Q: Which surface of the target, a low-complexity protein from Pseudomonadota, does this minibinder cover? Here are the sequences.

Target: MLKYLVIFLISFELKAYDEIDLAKLNDTKICINCDLSNADLGGMNLKGANLQGSSLKGSILIGTDLSYSNLEGANLSSAFIRSTNFCNSIMPDGKKSIEGCSNMEILK

Starting binder: SEELKRLLLAFVAVYPHSSLEDPQVQADYIEAQKEQIPKMSAEQLKVKVKEMKRRYGEEIKKNGSPEALELFKKIIELAQ

Folding the sequences together gives this model.
Amino acid sequence: MLKYLVIFLISFELKAYDEIDLAKLNDTKICINCDLSNADLGGMNLKGANLQGSSLKGSILIGTDLSYSNLEGANLSSAFIRSTNFCNSIMPDGKKSIEGCSNMEILK
Amino acid sequence: SEELKRLLLAFVAVYPHSSLEDPQVQADYIEAQKEQIPKMSAEQLKVKVKEMKRRYGEEIKKNGSPEALELFKKIIELAQ
Repeated sequence: MLKYLVIFLISFELKAYDEIDLAKLNDTKICINCDLSNADLGGMNLKGANLQGSSLKGSILIGTDLSYSNLEGANLSSAFIRSTNFCNSIMPDGKKSIEGCSNMEILK
Repeated sequence: SEELKRLLLAFVAVYPHSSLEDPQVQADYIEAQKEQIPKMSAEQLKVKVKEMKRRYGEEIKKNGSPEALELFKKIIELAQ
């Protein structure tokens, strides 16, 4: 019993949820129900990523390509989204965005 | 700690992100960091430094100025 308690405490401190979840995102572009709160995702290519249900609260998304991504149910509260490409992304409310689409993409 | 925050803000000013080529986007990135970093807890700062090390550790050796590299080393040392 004490052995499991020590392992749990070490895992909790070392786990740092956003480190593990960010590694998933970097490796696969799939991070469903992840904790990416306050993560620096600036300048990343996350085109087509699945972030469904994830917390992006307070994260930095400046210059991030999230086009064609799935953000349904995600939390973007206080996220820094200036210059973020959301073209054809499913937004937290389930609606498709044209934010960041080129004029050609919008006119089609 | 306040010193770690100060070092992080200094670092961002000289190394805003190599993949952000547009000066306006770089400025927006710096402003986002100026908003976020002062509000971080000690635990959040440690996680941020670990992610910076993972993400930029190799890149900064190749592309970083001497000033950026010096600040990066101090940040890693202080966060340990």

A: It covers mostly loops. The binder's second helix lies across target Ile60, Ile62 and Phe80, while binder Tyr29, Gln33 and Arg55 hydrogen-bond to target Asp40. The third helix also reaches target Glu19 and Leu22. All structures and binding effects here are computed, and none has been tested experimentally.

Q: The first step edits the binder with A32Q+R55K. What do the old residues do, and what happens?

A: Ala32 rests on target Ile60 and Phe80. Arg55 forms a salt bridge with target Asp40, hydrogen-bonds to the backbone there and at Gly42, and touches Met44. Predicted affinity decreases sharply, and no reliable bound arrangement emerges. Glutamine may crowd a hydrophobic spot, or lysine may fail to reproduce arginine's hydrogen bonds.

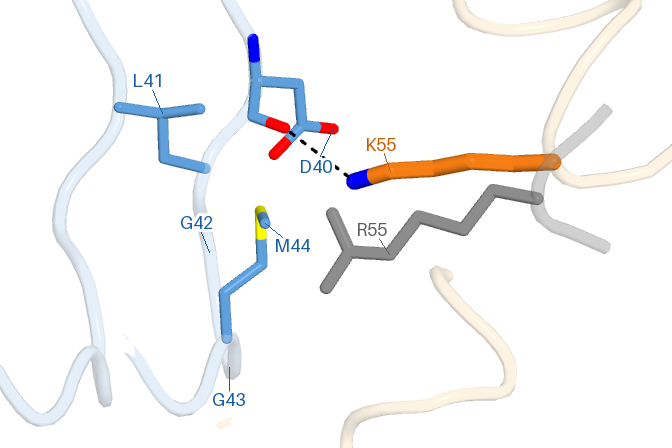
R55K near target Asp40, Gly42 and Met44, with the old side chain gray, the new one orange and target residues blue. The close-ups each come from a single predicted structure, whose polar contacts are dashed; the text goes by what most predictions agree on, which may be fewer bonds.

Q: What about S19N+Q33R?

A: Ser19 grazes target Gly43; Gln33 hydrogen-bonds to target Asp40 and lies against Ile60. The pair comes out far behind the starting design in the prediction, with its placement uncertain. Arginine could complement Asp40 in charge but may be too long here, and the asparagine could also be responsible.

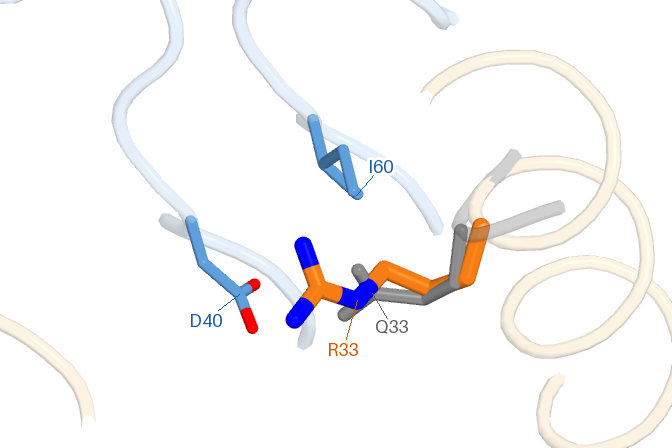
Q33R beside target Asp40 and Ile60.

Q: Next is A32Y+R54K, replacing the alanine on target Ile60 and Phe80 and an arginine that just brushes target Glu19.

A: The modelled interaction gets much weaker, leaving no dependable structure to inspect. Since R54K keeps the charge at a marginal contact, the bulky tyrosine is the likelier cause.

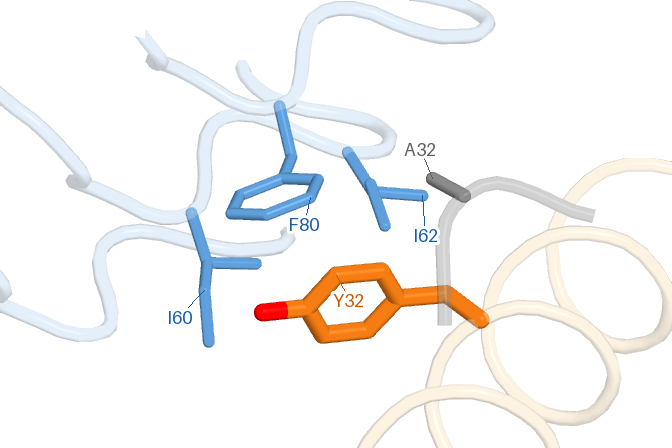
A32Y near target Ile60, Ile62 and Phe80.

Q: How does L20N+A32Q fare?

A: Besides replacing Ala32 over target Ile60 and Phe80, it removes a leucine that lightly touches target Gly43, Ile62 and Gly63. Predicted affinity is far lower, and the binder finds no convincing position. Glutamine at 32 is again suspect, though a polar residue at 20 could also unsettle the binder's loop.

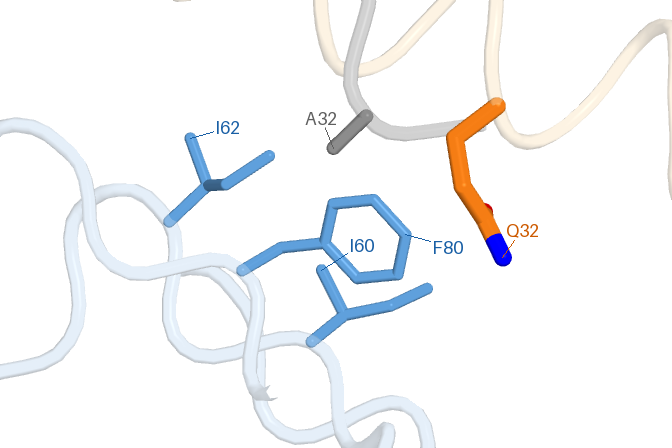
A32Q near target Ile60, Ile62 and Phe80.

Q: And A32Q+Q33H, where both old residues touch target Ile60 and Gln33 also bonds to target Asp40?

A: That is predicted to be severely damaging, and the complex cannot be placed with confidence. A32Q has now fared badly with different partners, which suggests limited room at 32 and leaves histidine's own effect unknown.

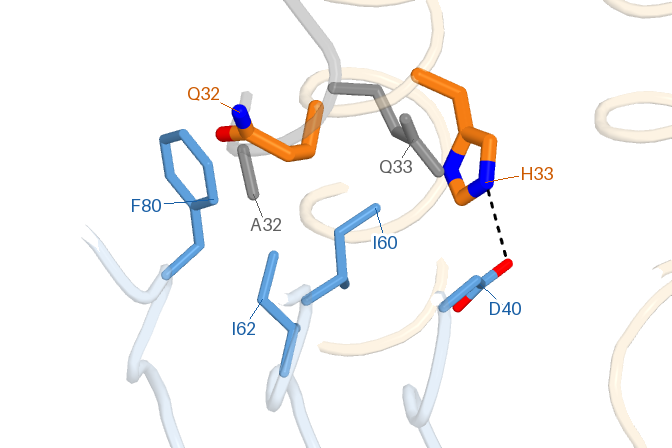
A32Q+Q33H beside target Asp40, Ile60, Ile62 and Phe80.

Q: What does A32W+Q44S do?

A: Ala32 sits on target Ile60 and Phe80, while Gln44 only skims target Asn38. The variant falls far behind in the prediction, without a trustworthy bound structure. Tryptophan is hydrophobic, so size may matter more than polarity at 32, although Q44S could contribute. The starting design is still the current lead.

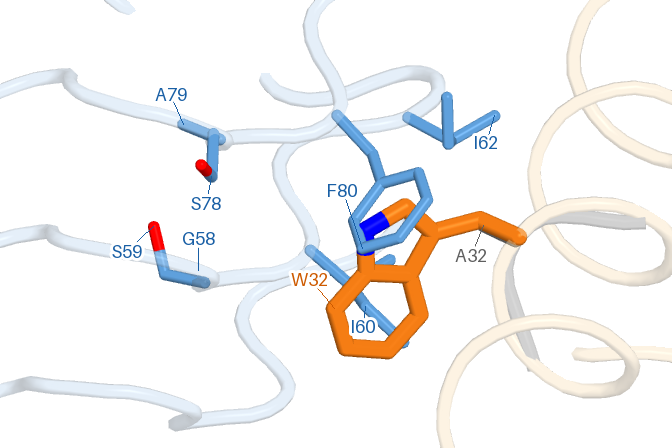
A32W laid onto the earlier design's pose, near target Gly58, Ile60, Ile62 and Phe80.

Q: Now H17N+Y29H. What is being replaced?

A: His17 touches target Gly42 and hydrogen-bonds to its backbone. Tyr29 hydrogen-bonds to target Asp40 and lies against Asp40, Gly42, Ile60 and Ile62. Predicted affinity increases, and this becomes the current lead. Asn17 keeps the Gly42 bond, and His29 still bonds to and touches Asp40, but tyrosine's other packing disappears, as does binder Gln33's bond to Asp40. Smaller polar groups may fit this loop more comfortably, though the contacts alone don't explain the gain.

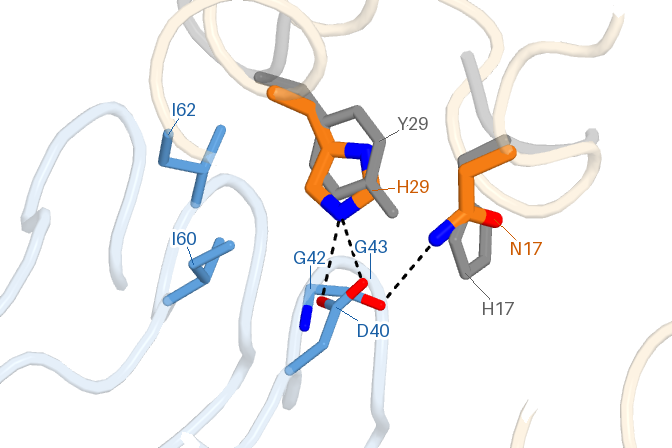
H17N+Y29H near target Asp40, Gly42, Ile60 and Ile62.

Q: On that background, what about Q33D+Q36L?

A: Gln33 now only grazes target Asp40 and Ile60. Gln36 hydrogen-bonds to the target backbone at Asn38 and Gly58 and packs against Asn38 and Ile60. The modelled interaction gets far weaker, and the binding geometry becomes uncertain. Aspartate may repel Asp40, and branched leucine may fit poorly where glutamine lay.

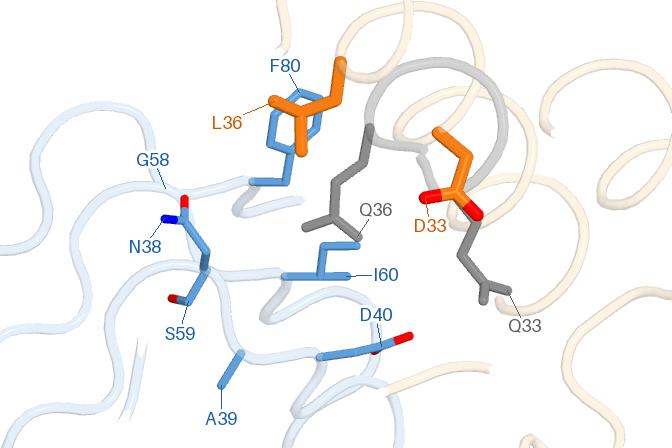
Q33D+Q36L near target Asn38, Asp40, Gly58 and Ile60.

Q: The next step is V25A+D28T.

A: Val25 lightly touches target Ile62, Gly63 and Ser83. Asp28 lies against target Ile62 and Arg82, forming a salt bridge with the arginine. Predicted affinity drops steeply, and no credible docking remains. Threonine cannot supply that negative charge, a plausible cause, while alanine offers less surface for packing.

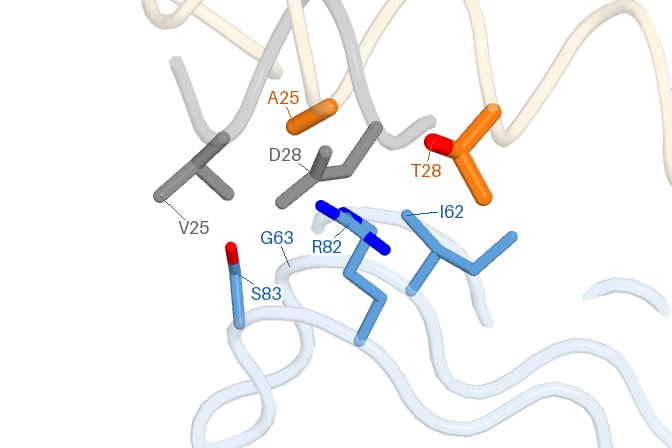
V25A+D28T beside target Ile62, Gly63, Arg82 and Ser83.

Q: What happens with S19K+M40E, given that Ser19 rests on target Gly43 and Met40 hardly reaches target Asn38?

A: It comes out well behind the current lead in the prediction. Lys19 only brushes Gly43, Glu40 stays marginal at Asn38, and binder His29 gains contact with target Ile62. These small shifts don't account for so large a loss; the new charges might disturb the binder's loops.

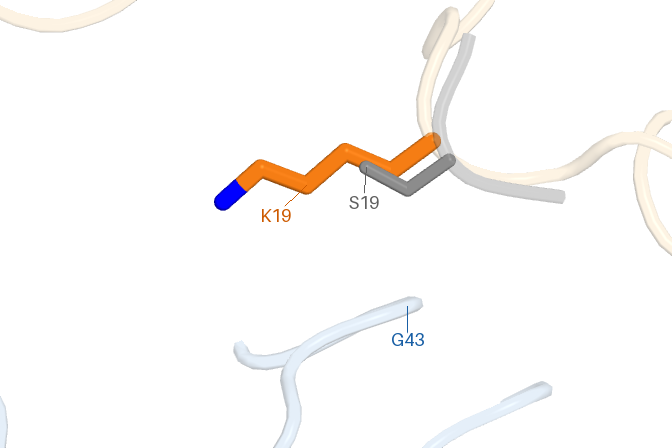
S19K beside target Gly43.

Q: And E35W+Q44A?

A: Glu35 leans on target Phe80, and Gln44 skims target Ser37 and Asn38. The pair is predicted to be highly damaging, with no well-defined complex. An aromatic partner for Phe80 sounds attractive, but tryptophan may be too large. Both edits at 44 also shorten the glutamine, so that loss could matter too.

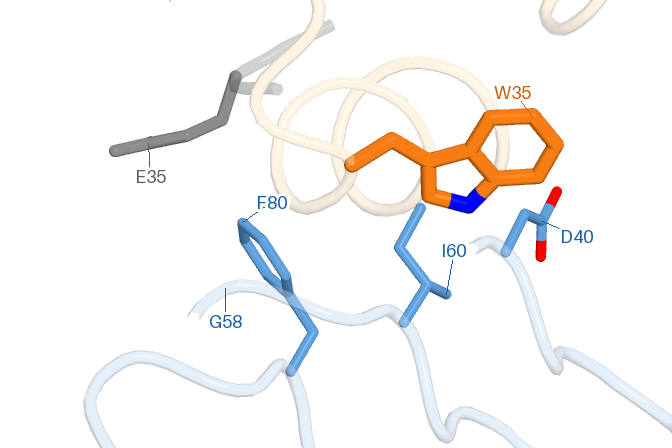
E35W laid onto the earlier design's pose, near target Gly58, Ile60 and Phe80.

Q: How about Q33M+E35K, replacing the glutamine near target Asp40 and Ile60 and the glutamate on target Phe80?

A: Predicted affinity is lower, though the drop is more moderate. Met33 packs against Ile60, and Lys35 still touches Phe80. Binder Lys48 gains a hydrogen bond to the backbone of target Asn38, and binder Glu51 touches target Asp40 and bonds to its backbone. Added contacts don't explain a decline. Losing a polar group near Asp40 or reversing the charge at 35 may outweigh them.

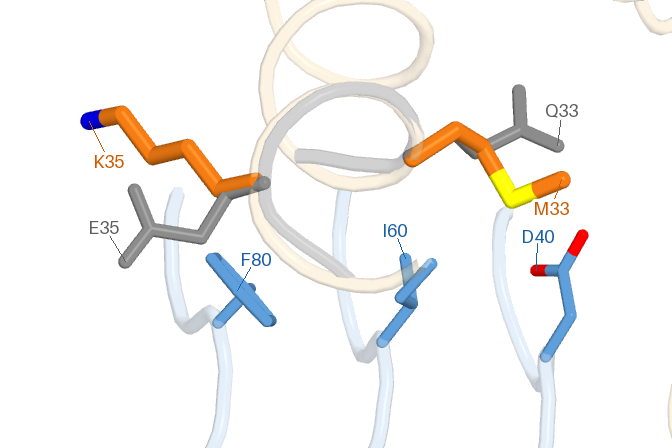
Q33M+E35K near target Asp40, Ile60 and Phe80.

Q: What does K39R+V47L change?

A: Lys39 has no lasting contact with the target, and Val47 just reaches target Tyr17. The modelled interaction gets stronger, so both edits enter the current lead. Arg39 lies against target Leu14, and their backbones hydrogen-bond. Leu47 packs on target Tyr17 and Glu19, and binder Glu43 gains contact with target Ala16. Leucine's extra reach probably helps engage this stretch, though the credit belongs to the pair.

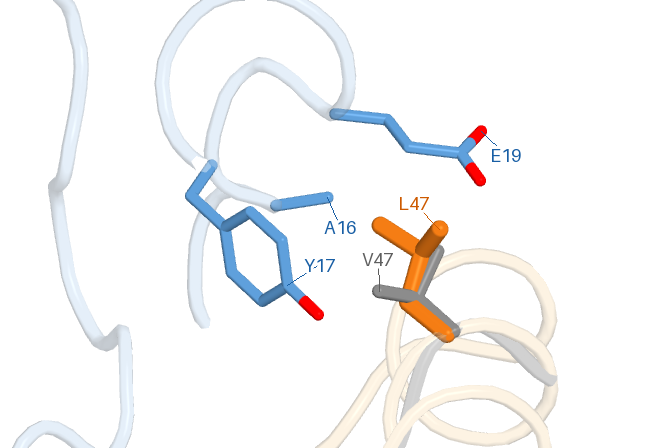
V47L near target Ala16, Tyr17 and Glu19, with the old binder laid onto the new pose.

Q: Then comes S19G+Q36L.

A: Ser19 rests on target Gly43. Gln36 touches target Leu14 and Ile60 and bonds to the backbone at Asn38 and Gly58. Predicted affinity decreases greatly. Gly19 scarcely touches Gly43; Leu36 packs on Leu14, Ile60 and Phe80 but lacks the hydrogen bonds. Leucine's shape may be unsuitable, or glycine may loosen the binder's loop. Every replacement of Ser19 has accompanied a large predicted loss.

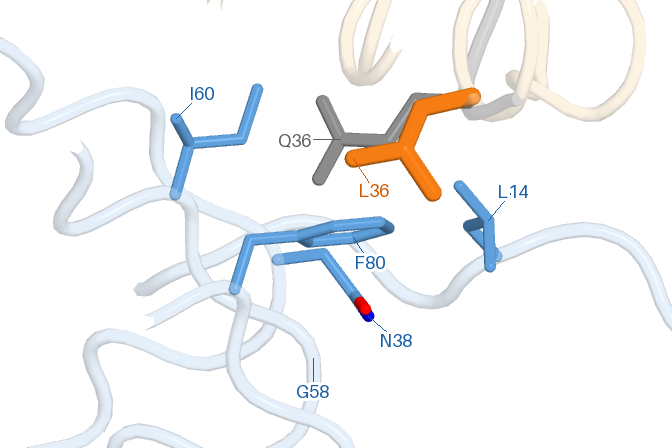
Q36L among target Leu14, Asn38, Gly58, Ile60 and Phe80.

Q: What about Q36M+K48E? It replaces the same glutamine, with its bonds to target Asn38 and Gly58, and a lysine that grazes target Asp40.

A: This comes out ahead in the prediction and becomes the current lead. Met36 packs on Asn38 and Ile60. Glu48 hydrogen-bonds to target Tyr17, despite sitting near the like charge of Asp40, and binder Gln33 regains its bond to Asp40. Glutamine's backbone bonds are therefore dispensable in this combination. Flexible, unbranched methionine may fit where leucine does not, or Glu48 may provide the gain.

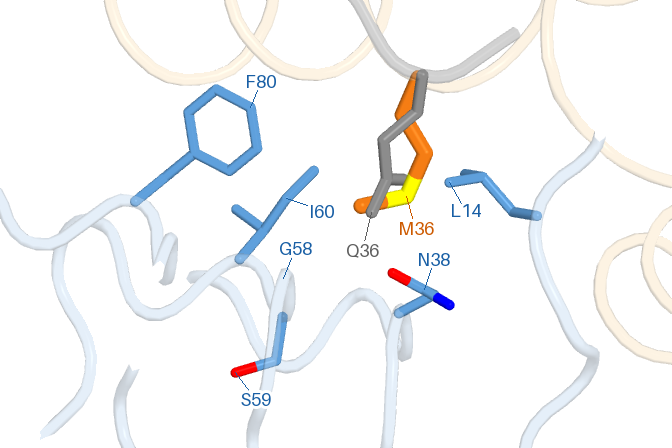
Q36M among target Leu14, Asn38, Gly58, Ile60 and Phe80.

Q: How does M40Q+R54L compare?

A: Met40 only brushes target Glu13, and Arg54 target Asn26. Predicted affinity is much lower. Neither new residue keeps a stable target contact, and binder Glu48 loses its bond to target Tyr17. Both replacements of Met40 accompany large losses, as do both of Arg54, so these residues may support the binder's shape.

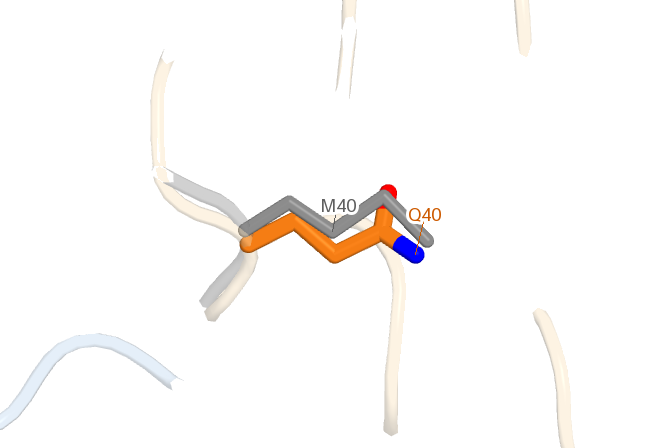
M40Q, with no target residue close enough to be drawn.

Q: And E43H+K50Y, where Glu43 touches target Ala16 and Lys50 forms a salt bridge with target Glu19?

A: The pair is predicted to be tolerated, with essentially no change, and the current lead stays. His43 grazes Ala16 and Glu19, while Tyr50 makes no persistent contact. The salt bridge seems to contribute little, unless histidine offsets its loss.

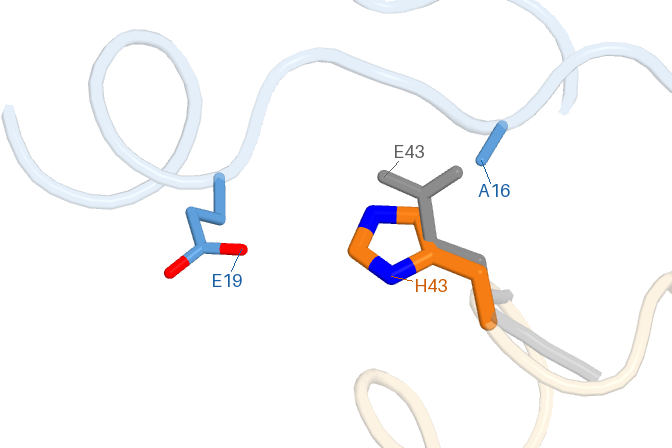
E43H near target Ala16 and Glu19.

Q: Which design is best overall?

A: The one carrying H17N+Y29H, K39R+V47L and Q36M+K48E. It comes out far ahead of the start in the prediction, with a confidently modelled interface.

Final binder: SEELKRLLLAFVAVYPNSSLEDPQVQADHIEAQKEMIPRMSAEQLKLEVKEMKRRYGEEIKKNGSPEALELFKKIIELAQ

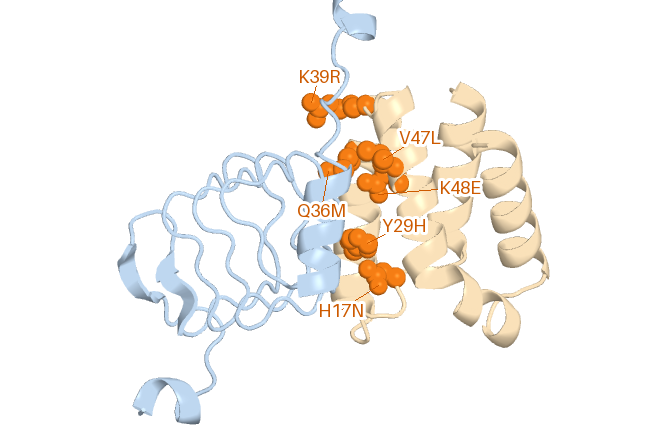
The final complex, with the target pale blue, the binder pale orange and side chains that differ from the start as orange spheres.

Q: So what does this target want from a binder?

A: The predictions favor a close fit over target Ile60 and Phe80, with a small alanine at binder position 32 and flexible side chains nearby, namely Glu35 and Met36. Around target Asp40 and Gly42, they favor hydrogen-bond donors: binder Asn17, His29, Gln33 and Arg55. Binder Asp28 supplies a negative charge for target Arg82. Along the target stretch from Leu14 to Glu19, the favored design uses Arg39 and hydrophobic Leu47 for packing, and Glu48 to accept a hydrogen bond from target Tyr17.

The predictions disfavor larger residues at binder position 32, tryptophan at 35, leucine at 36, and replacing Gln33 or Asp28. They also argue for keeping binder Ser19, Met40, Gln44 and Arg54, even where contacts look minor. Because every step pairs edits, these preferences for individual positions remain inferences.